User: The nanobody covers a largely hydrophobic patch, mostly loops, on a thioredoxin domain-containing protein from Hymenolepididae tapeworms.

The target sequence: MSVMLLRKVISLASRVPASAPQNAISFSVANFAKRTGIVHVQNYKEFKEICIDNEAPVIADFFASWCKPCAELSRRFDFLMEKYEDKVCLAKVDIDKVDEIISEYEILATPTVIAIKNGKEVSRFTGLKESEVIEKFIKEHTN

The starting nanobody: QVQLVESGGGLVQPGRSLRLSCAASGYTFSILAMAWYRQAPGKQRELVASILGKSITSYADSVKGRFTISRDNGKNTVYLQMNSLKPEDTAVYYCNVANYNYWGQGTQVTVSS

Predicted starting complex, target first:
């Protein structure tokens, strides 16, 4: 009895793939996870993962470090996101680090804020807005 | 609303140089992309040079190697350095932001013997 049970256990254990193959597949293929809250995008690969392949709604804040109104917009977003960080991703994208998006999204001024859902742009605004306008934009794109 | 002011035009002899300036005032944004256009009498306005961000530039073939577009870091000011000027460069020069349908008076450049 114990020998037959031991053989069944060994057989089941040998059918479970090693975590390394699953990890490699997950690392290279699984691009559909939900990500919410504030995320700082460092390169174009991260932009695709965070903004395009994300199952959650995304608000991408395209900014430049030399852009004074961008800093104020970011501060207003940080405050407002306390209410929405479990519902929407705010992706902060430095156009000097991720310059591929400038032509892709026709970014002509900063800040430019783009709502992305299912990898596609659905709305945008350009320039610093009052907090009430910003919050309305967040609400419209949290579902 | 963006306000654009062109300056630096004038009357010069062929082979000489001019530097044009374009100042844009924006209270809620920083202009990322700016371009110079020109319009000669009786002709359509044509793109001369563009700049995107700090240093991504493009030029019309007729001015490549002679004209240089540049900008001040942290300012909404763009320059057009025009070297080896030819009579064919005679035009009113305008700066503009893409997607912005406003044209100021421009600055006249006249290249004449």
């Amino acid at each position: 009895m114990s020998v037959m049970l031991l053989r069944k256990v060994i057989s089941l254990a040998s059918r479970v793939p090693a975590s390394a193959p699953q990890n490699a597949i997950s690392f290279s293929v699984a691009n559909f996870a939900k990500r919410t809250g504030i995320v700082h995008v460092q390169n174009y690969k991260e932009f695709k993962e965070i903004c395009i392949d994300n199952e959650a709604p995304v608000i991408a804040d395209f900014f430049a470090s030399w852009c004074k109104p961008c800093a104020e917009l970011s501060r207003r977003f940080d405050f407002l996101m306390e209410k929405y960080e479990d519902k929407v991703c705010l992706a902060k994208v430095d156009i000097d680090k991720v310059d591929e998006i400038i032509s892709e999204y026709e970014i002509l001024a900063t800040p430019t804020v783009i709502a992305i859902k299912n990898g596609k742009e659905v709305s945008r605004f350009t320039g610093l807005k009052e907090s009430e306008v910003i919050e309305k934009f967040i609400k419209e794109h949290t579902n | 609303q963006v306000q654009l002011v062109e300056s630096g035009g004038g009357l010069v002899q062929p082979g000489r140089s001019l530097r044009l300036s374009c100042a844009a005032s924006g209270y809620t944004f920083s202009i990322l992309a700016m371009a110079w256009y020109r319009q000669a009498p009786g002709k359509q306005r044509e793109l001369v040079a563009s700049i995107l961000g700090k240093s991504i530039t493009s030029y019309a073939d007729s001015v490549k190697g002679r004209f240089t577009i540049s900008r001040d870091n942290g300012k909404n000011t763009v320059y057009l350095q025009m070297n080896s000027l030819k009579p064919e460069d005679t035009a009113v020069y305008y700066c503009n932001v893409a997607n912005y349908n406003y044209w100021g008076q421009g600055t006249q450049v006249t290249v004449s013997s």

How does the binder sit on that surface?

Advisor: Mainly through CDR1, whose backbone hydrogen-bonds to target Leu108, Thr110 and Leu128 while its side chains lie against Trp66, Ile95, Ile102 and their neighbours. Numbering runs sequentially along each chain, without an antibody scheme. All structures and binding outcomes here are computed, not measured. Each step mutates the binder and is compared with the reference, the best design so far.

User: Binder Leu32, in CDR1, nestles among target Trp66, Ile95, Ile102, Ile107, Leu108 and Ala109. Say we introduce Leu32Trp. Gain, loss, or no real change?

Advisor: A predicted loss. The variant has no reliable docked position, probably because the indole is too bulky for this enclosed spot.

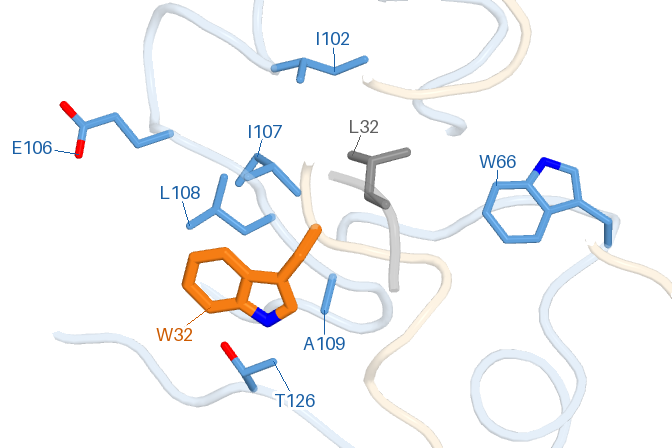
Leu32Trp laid onto the earlier pose near Trp66, Ile102 and Leu108, with the old side chain gray, the new one orange and target residues blue. Each close-up shows one of several predicted models, with close polar atoms joined by dashes; only those that persist from model to model count as bonds in the text.

User: Neighbouring Ala33 touches target Leu108 and shares a backbone hydrogen bond with it. Quick check on Ala33Gly: gain, loss, or wash?

Advisor: A computed loss, again without a dependable placement. Glycine removes the methyl group and may make the bonded backbone too flexible.

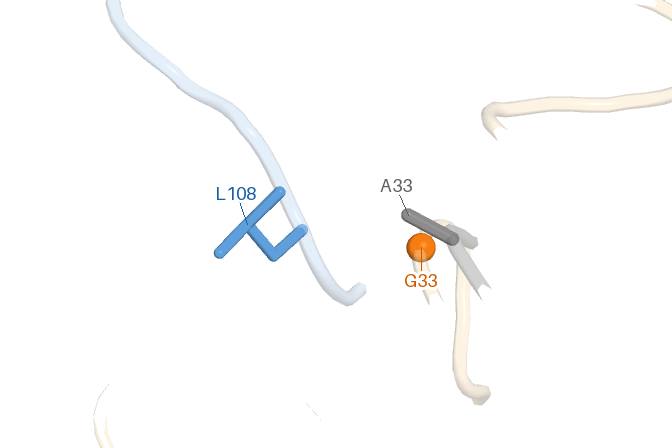
Ala33Gly beside target Leu108.

User: Ser30, also in CDR1, rests on target Trp66 and Cys67, its backbone bonded to Thr110. Would Ser30Ile lose grip?

Advisor: No, its predicted grip tightens greatly. Isoleucine keeps those contacts and also reaches Pro69. A larger nonpolar side chain likely covers this hydrophobic surface better than a small hydroxyl does. This becomes the reference.

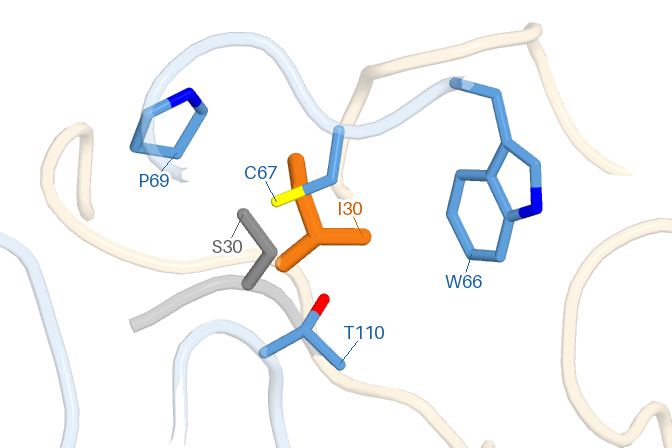
Ser30Ile with target Trp66, Cys67, Pro69 and Thr110, the old binder laid onto the new pose.

User: In CDR1, Thr28 meets target Gly127 and Leu128, bonding to the latter's backbone, while Ile31 only grazes Leu108 and Ala109. How does Thr28Met/Ile31Asp change affinity?

Advisor: It probably lowers it sharply, and the modelled complex becomes uncertain. A charge beside nonpolar residues could be costly, as could methionine's length, but the two effects can't be separated.

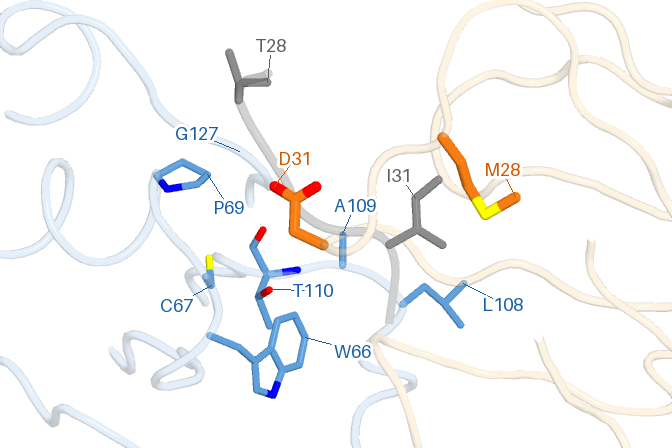
Thr28Met/Ile31Asp near target Leu108, Ala109, Thr110 and Gly127.

User: Leu32 now contacts target Trp66, Ile95, Ile107, Leu108 and Ala109. Is binding preserved, improved, or reduced following Leu32Met?

Advisor: Reduced, in the prediction. Methionine keeps the backbone bond to Leu108 but trades Ile107 for Thr110. As with tryptophan, a longer side chain seems to fit less well.

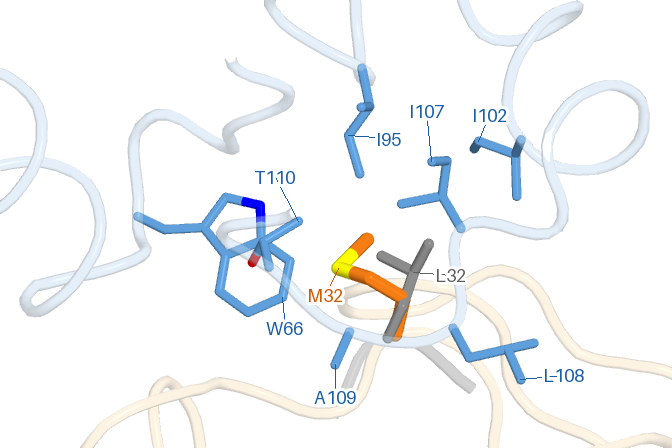
Leu32Met among target Trp66, Ile95, Ile107, Leu108 and Thr110.

User: Ser50, in CDR2, has no lasting contact with the target. Judge Ser50Glu: does binding drop?

Advisor: No, predicted binding holds steady. Glutamate reaches target Leu5, outside the main patch, but a charged group has little obvious to gain from a leucine. The reference keeps serine.

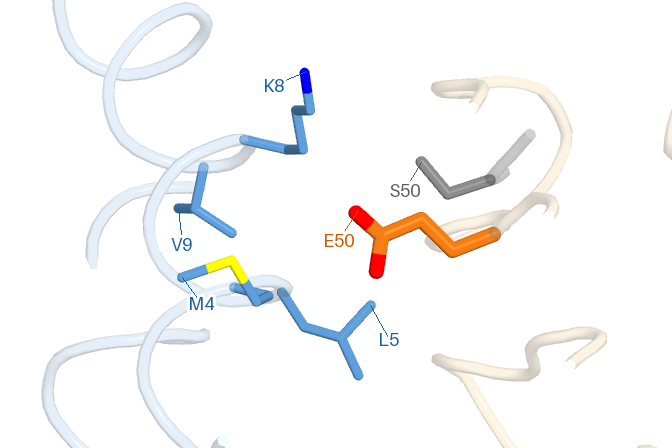
Ser50Glu near target Met4, Leu5, Lys8 and Val9.

User: Say we make Thr28Asp, where threonine lies against target Gly127 and Leu128. Gain, loss, or no real change?

Advisor: No real change is predicted, so threonine stays. Aspartate gives up Gly127 but retains both the packing and the backbone bond with Leu128, which may be what matters more.

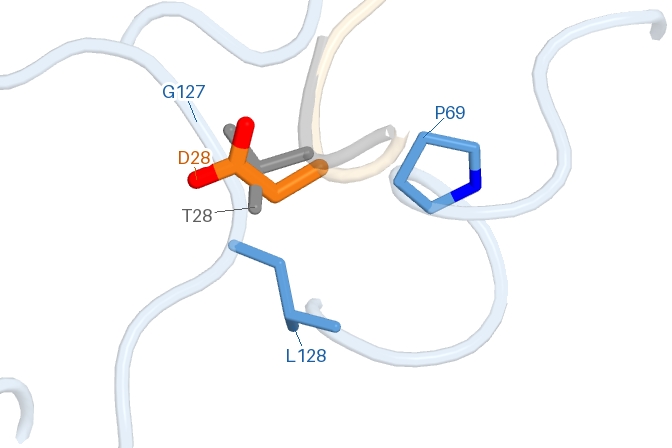
Thr28Asp near target Pro69, Gly127 and Leu128.

User: Ile31 just brushes target Leu108 and Ala109. What about Ile31Leu: gain, loss, or wash?

Advisor: A computed wash, and it isn't kept. The binder shifts, yet leucine touches the same pair just as lightly, so swapping these similar side chains seems to matter little.

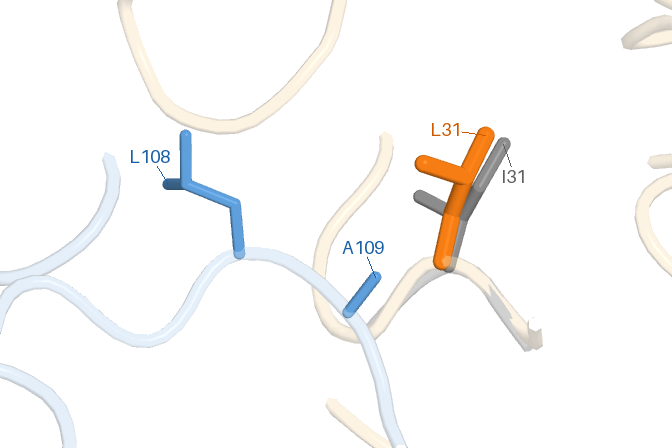
Ile31Leu beside target Leu108 and Ala109.

User: Would Thr28Asn, at that same contact with target Gly127 and Leu128, loosen the grip?

Advisor: No, the modelled grip stays the same. Asparagine holds Leu128 as aspartate does, suggesting that charge is unimportant here. The Gly127 contact goes, as does binder Leu32's packing against Leu108. The reference is unchanged.

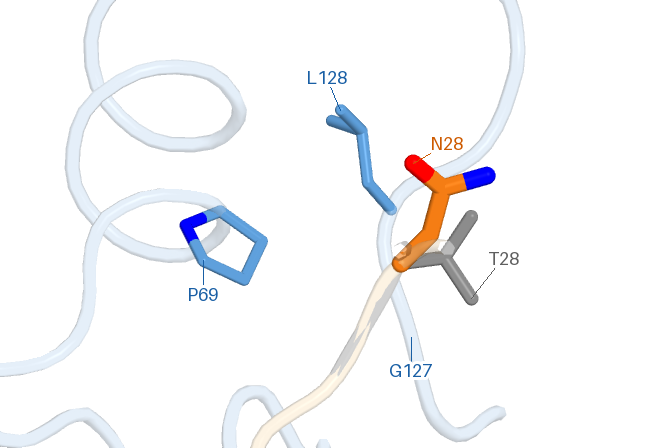
Thr28Asn with target Pro69, Gly127 and Leu128.

User: Leu32 sits in the hydrophobic cluster around target Trp66 and Ile95, and Gly53 in CDR2 hardly reaches Trp66. How does Leu32Val/Gly53Leu change affinity?

Advisor: It probably raises it. The binder repositions, and Val32 leaves Trp66, picks up Ile102 and keeps its backbone bond to Leu108. Leu53 now lies against Trp66, Ile95 and Ile102. The smaller valine may make room for the new leucine, though neither mutation can be credited alone. Both enter the reference.

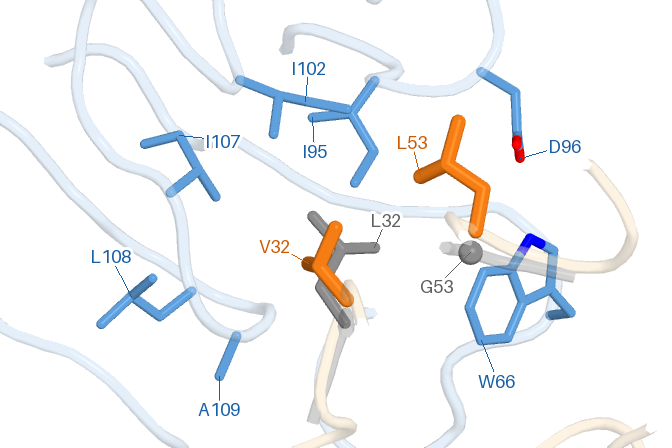
Leu32Val/Gly53Leu among target Trp66, Ile95, Ile102 and Leu108.

User: In this reference, Thr28 packs against target Leu128 and bonds to its backbone. Is binding preserved, improved, or reduced by Thr28Val?

Advisor: The prediction is reduced binding. Valine makes the same contacts, so they don't explain it. It has threonine's shape without the hydroxyl, and with aspartate and asparagine tolerated, the site may prefer a polar group.

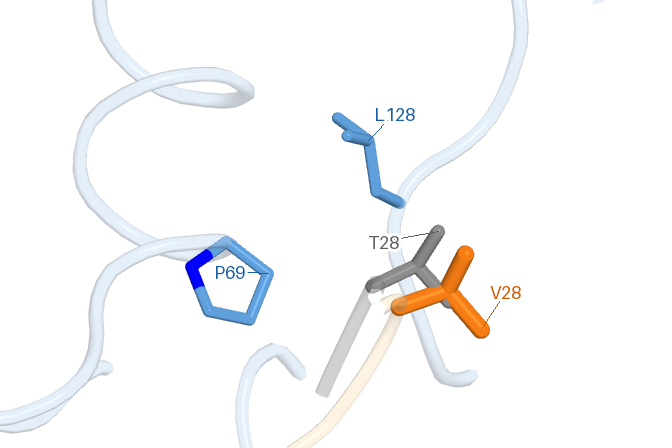
Thr28Val near target Pro69 and Leu128, the old binder laid onto the new pose.

User: Lys54, in CDR2, leans on target Trp66. Judge Lys54Ala: does binding drop?

Advisor: No, it is expected to hold steady. Alanine still touches Trp66, so lysine's length and charge appear dispensable. With nothing gained, lysine stays.

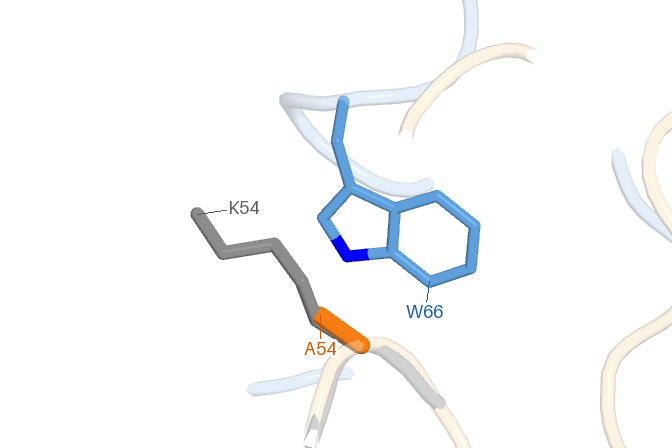
Lys54Ala against target Trp66, the old binder laid onto the new pose.

User: Say we revisit Thr28Asn in the current reference, where threonine holds target Leu128. Gain, loss, or no real change?

Advisor: No real change in the prediction. The pose moves, but the packing and backbone bond with Leu128 survive, consistent with a small polar residue being enough. Threonine remains.

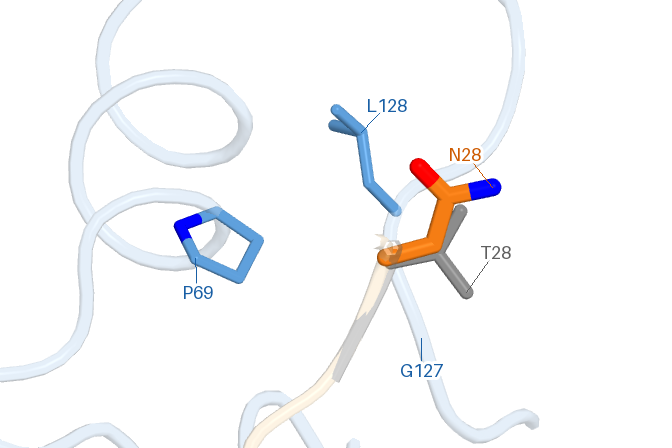
Thr28Asn near target Pro69, Gly127 and Leu128.

User: Tyr100, in CDR3, makes no consistent contact with the target. Quick check on Tyr100Ser: gain, loss, or wash?

Advisor: A predicted gain. The binder resettles and serine meets target Leu108, although Val32 loses Ile107 and binder Leu52 slips back from Ile102. Removing the large ring may let CDR3 approach more closely. This is the new reference.

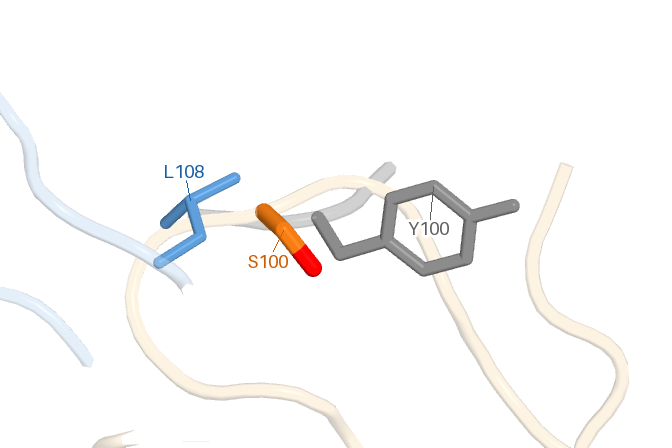
Tyr100Ser beside target Leu108, the old binder laid onto the new pose.

User: Ser100 now rests on target Leu108, which neighbouring Asn99 only skims. Would Asn99Glu/Ser100Met lose grip?

Advisor: Yes, the computed grip loosens. Neither new residue stays in touch with the target. Longer side chains may not fit beside Leu108, or the charge may be unwelcome, but either mutation could be responsible.

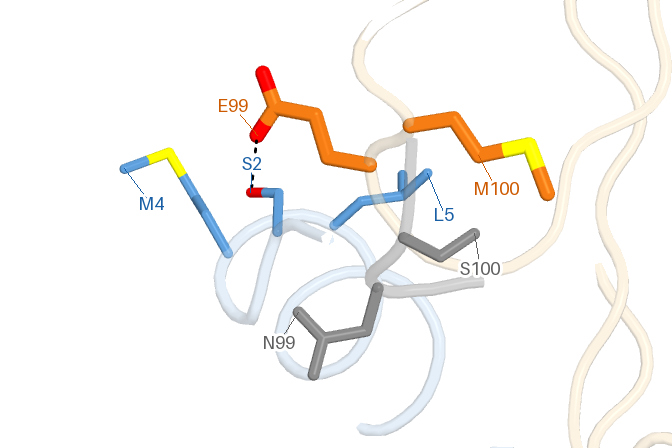
Asn99Glu/Ser100Met with target Ser2, Met4 and Leu5, the old binder laid onto the new pose.

User: Lys54 still lies against target Trp66. How does Lys54Arg change affinity?

Advisor: It probably leaves it unchanged. Arginine keeps the contact, and although it can stack on aromatic rings, no benefit appears. As with alanine, this suggests a permissive position, and lysine is retained.

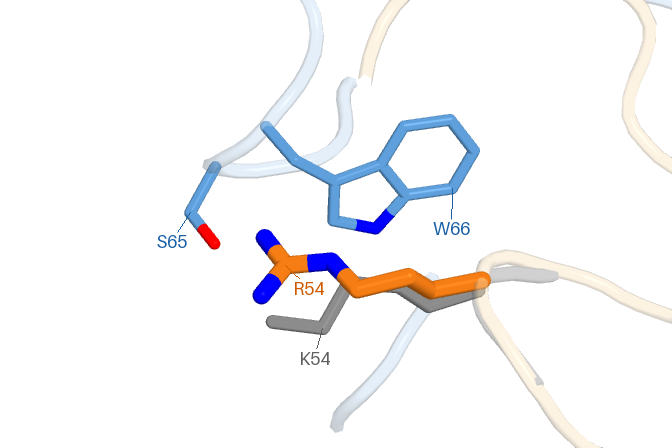
Lys54Arg near target Ser65 and Trp66.

User: Tyr27 in CDR1 lightly touches target Pro69, and Leu52 in CDR2 lightly touches Ile102. Is binding preserved, improved, or reduced following Tyr27Phe/Leu52Ala?

Advisor: Greatly reduced, by prediction, with no trustworthy arrangement of the complex. Such faint contacts don't account for that. The tyrosine hydroxyl or the leucine's bulk may support the binder's own loops, but the pair can't tell us which.

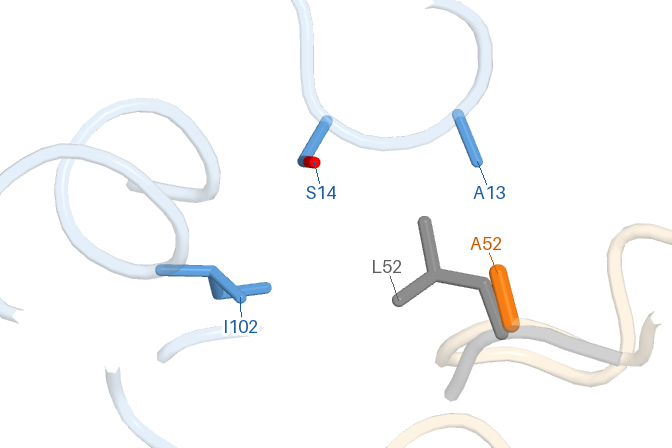
Leu52Ala laid onto the earlier pose, near target Ala13, Ser14 and Ile102.

User: Which design comes out best overall?

Advisor: The one carrying Ser30Ile/Leu32Val/Gly53Leu/Tyr100Ser. It is predicted to bind far better than the starting nanobody, with a confidently modelled interface.

Its sequence: QVQLVESGGGLVQPGRSLRLSCAASGYTFIIVAMAWYRQAPGKQRELVASILLKSITSYADSVKGRFTISRDNGKNTVYLQMNSLKPEDTAVYYCNVANSNYWGQGTQVTVSS

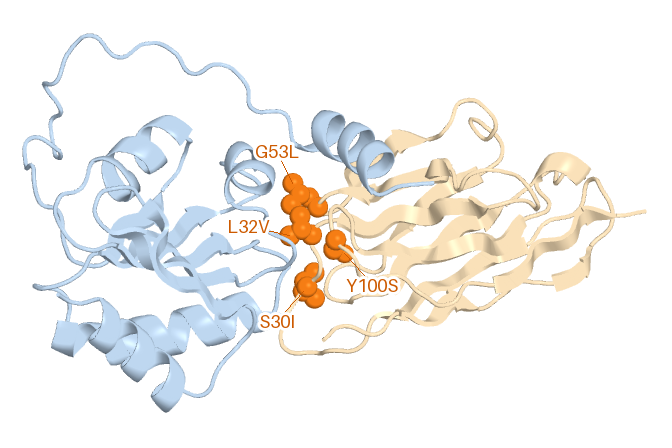
The whole final complex, with the target pale blue, the binder pale orange and side chains that differ from the start as orange spheres.

User: So what does this target want from a binder?

Advisor: The predictions favor a CDR1 whose backbone pairs with the target, surrounded by well-sized nonpolar side chains. Binder positions 28, 30 and 32 hydrogen-bond to the backbones of target Leu128, Thr110 and Leu108, respectively, and binder Phe29 covers Ala109.

Isoleucine at 30 brings the largest predicted gain, spanning target Trp66, Cys67 and Pro69. Valine at 32 together with leucine at 53 suits the cluster of Trp66, Ile95, Ile102 and Leu108. Position 28 does best with a small polar residue, and position 100 with serine against Leu108. Binder Lys54 and framework Arg71 also flank Trp66, though 54 accepts alanine or arginine.

The predictions disfavor tryptophan or methionine at 32, glycine at 33 and valine at 28. They also argue against Thr28Met/Ile31Asp, Asn99Glu/Ser100Met and Tyr27Phe/Leu52Ala as pairs, without showing which member does the harm.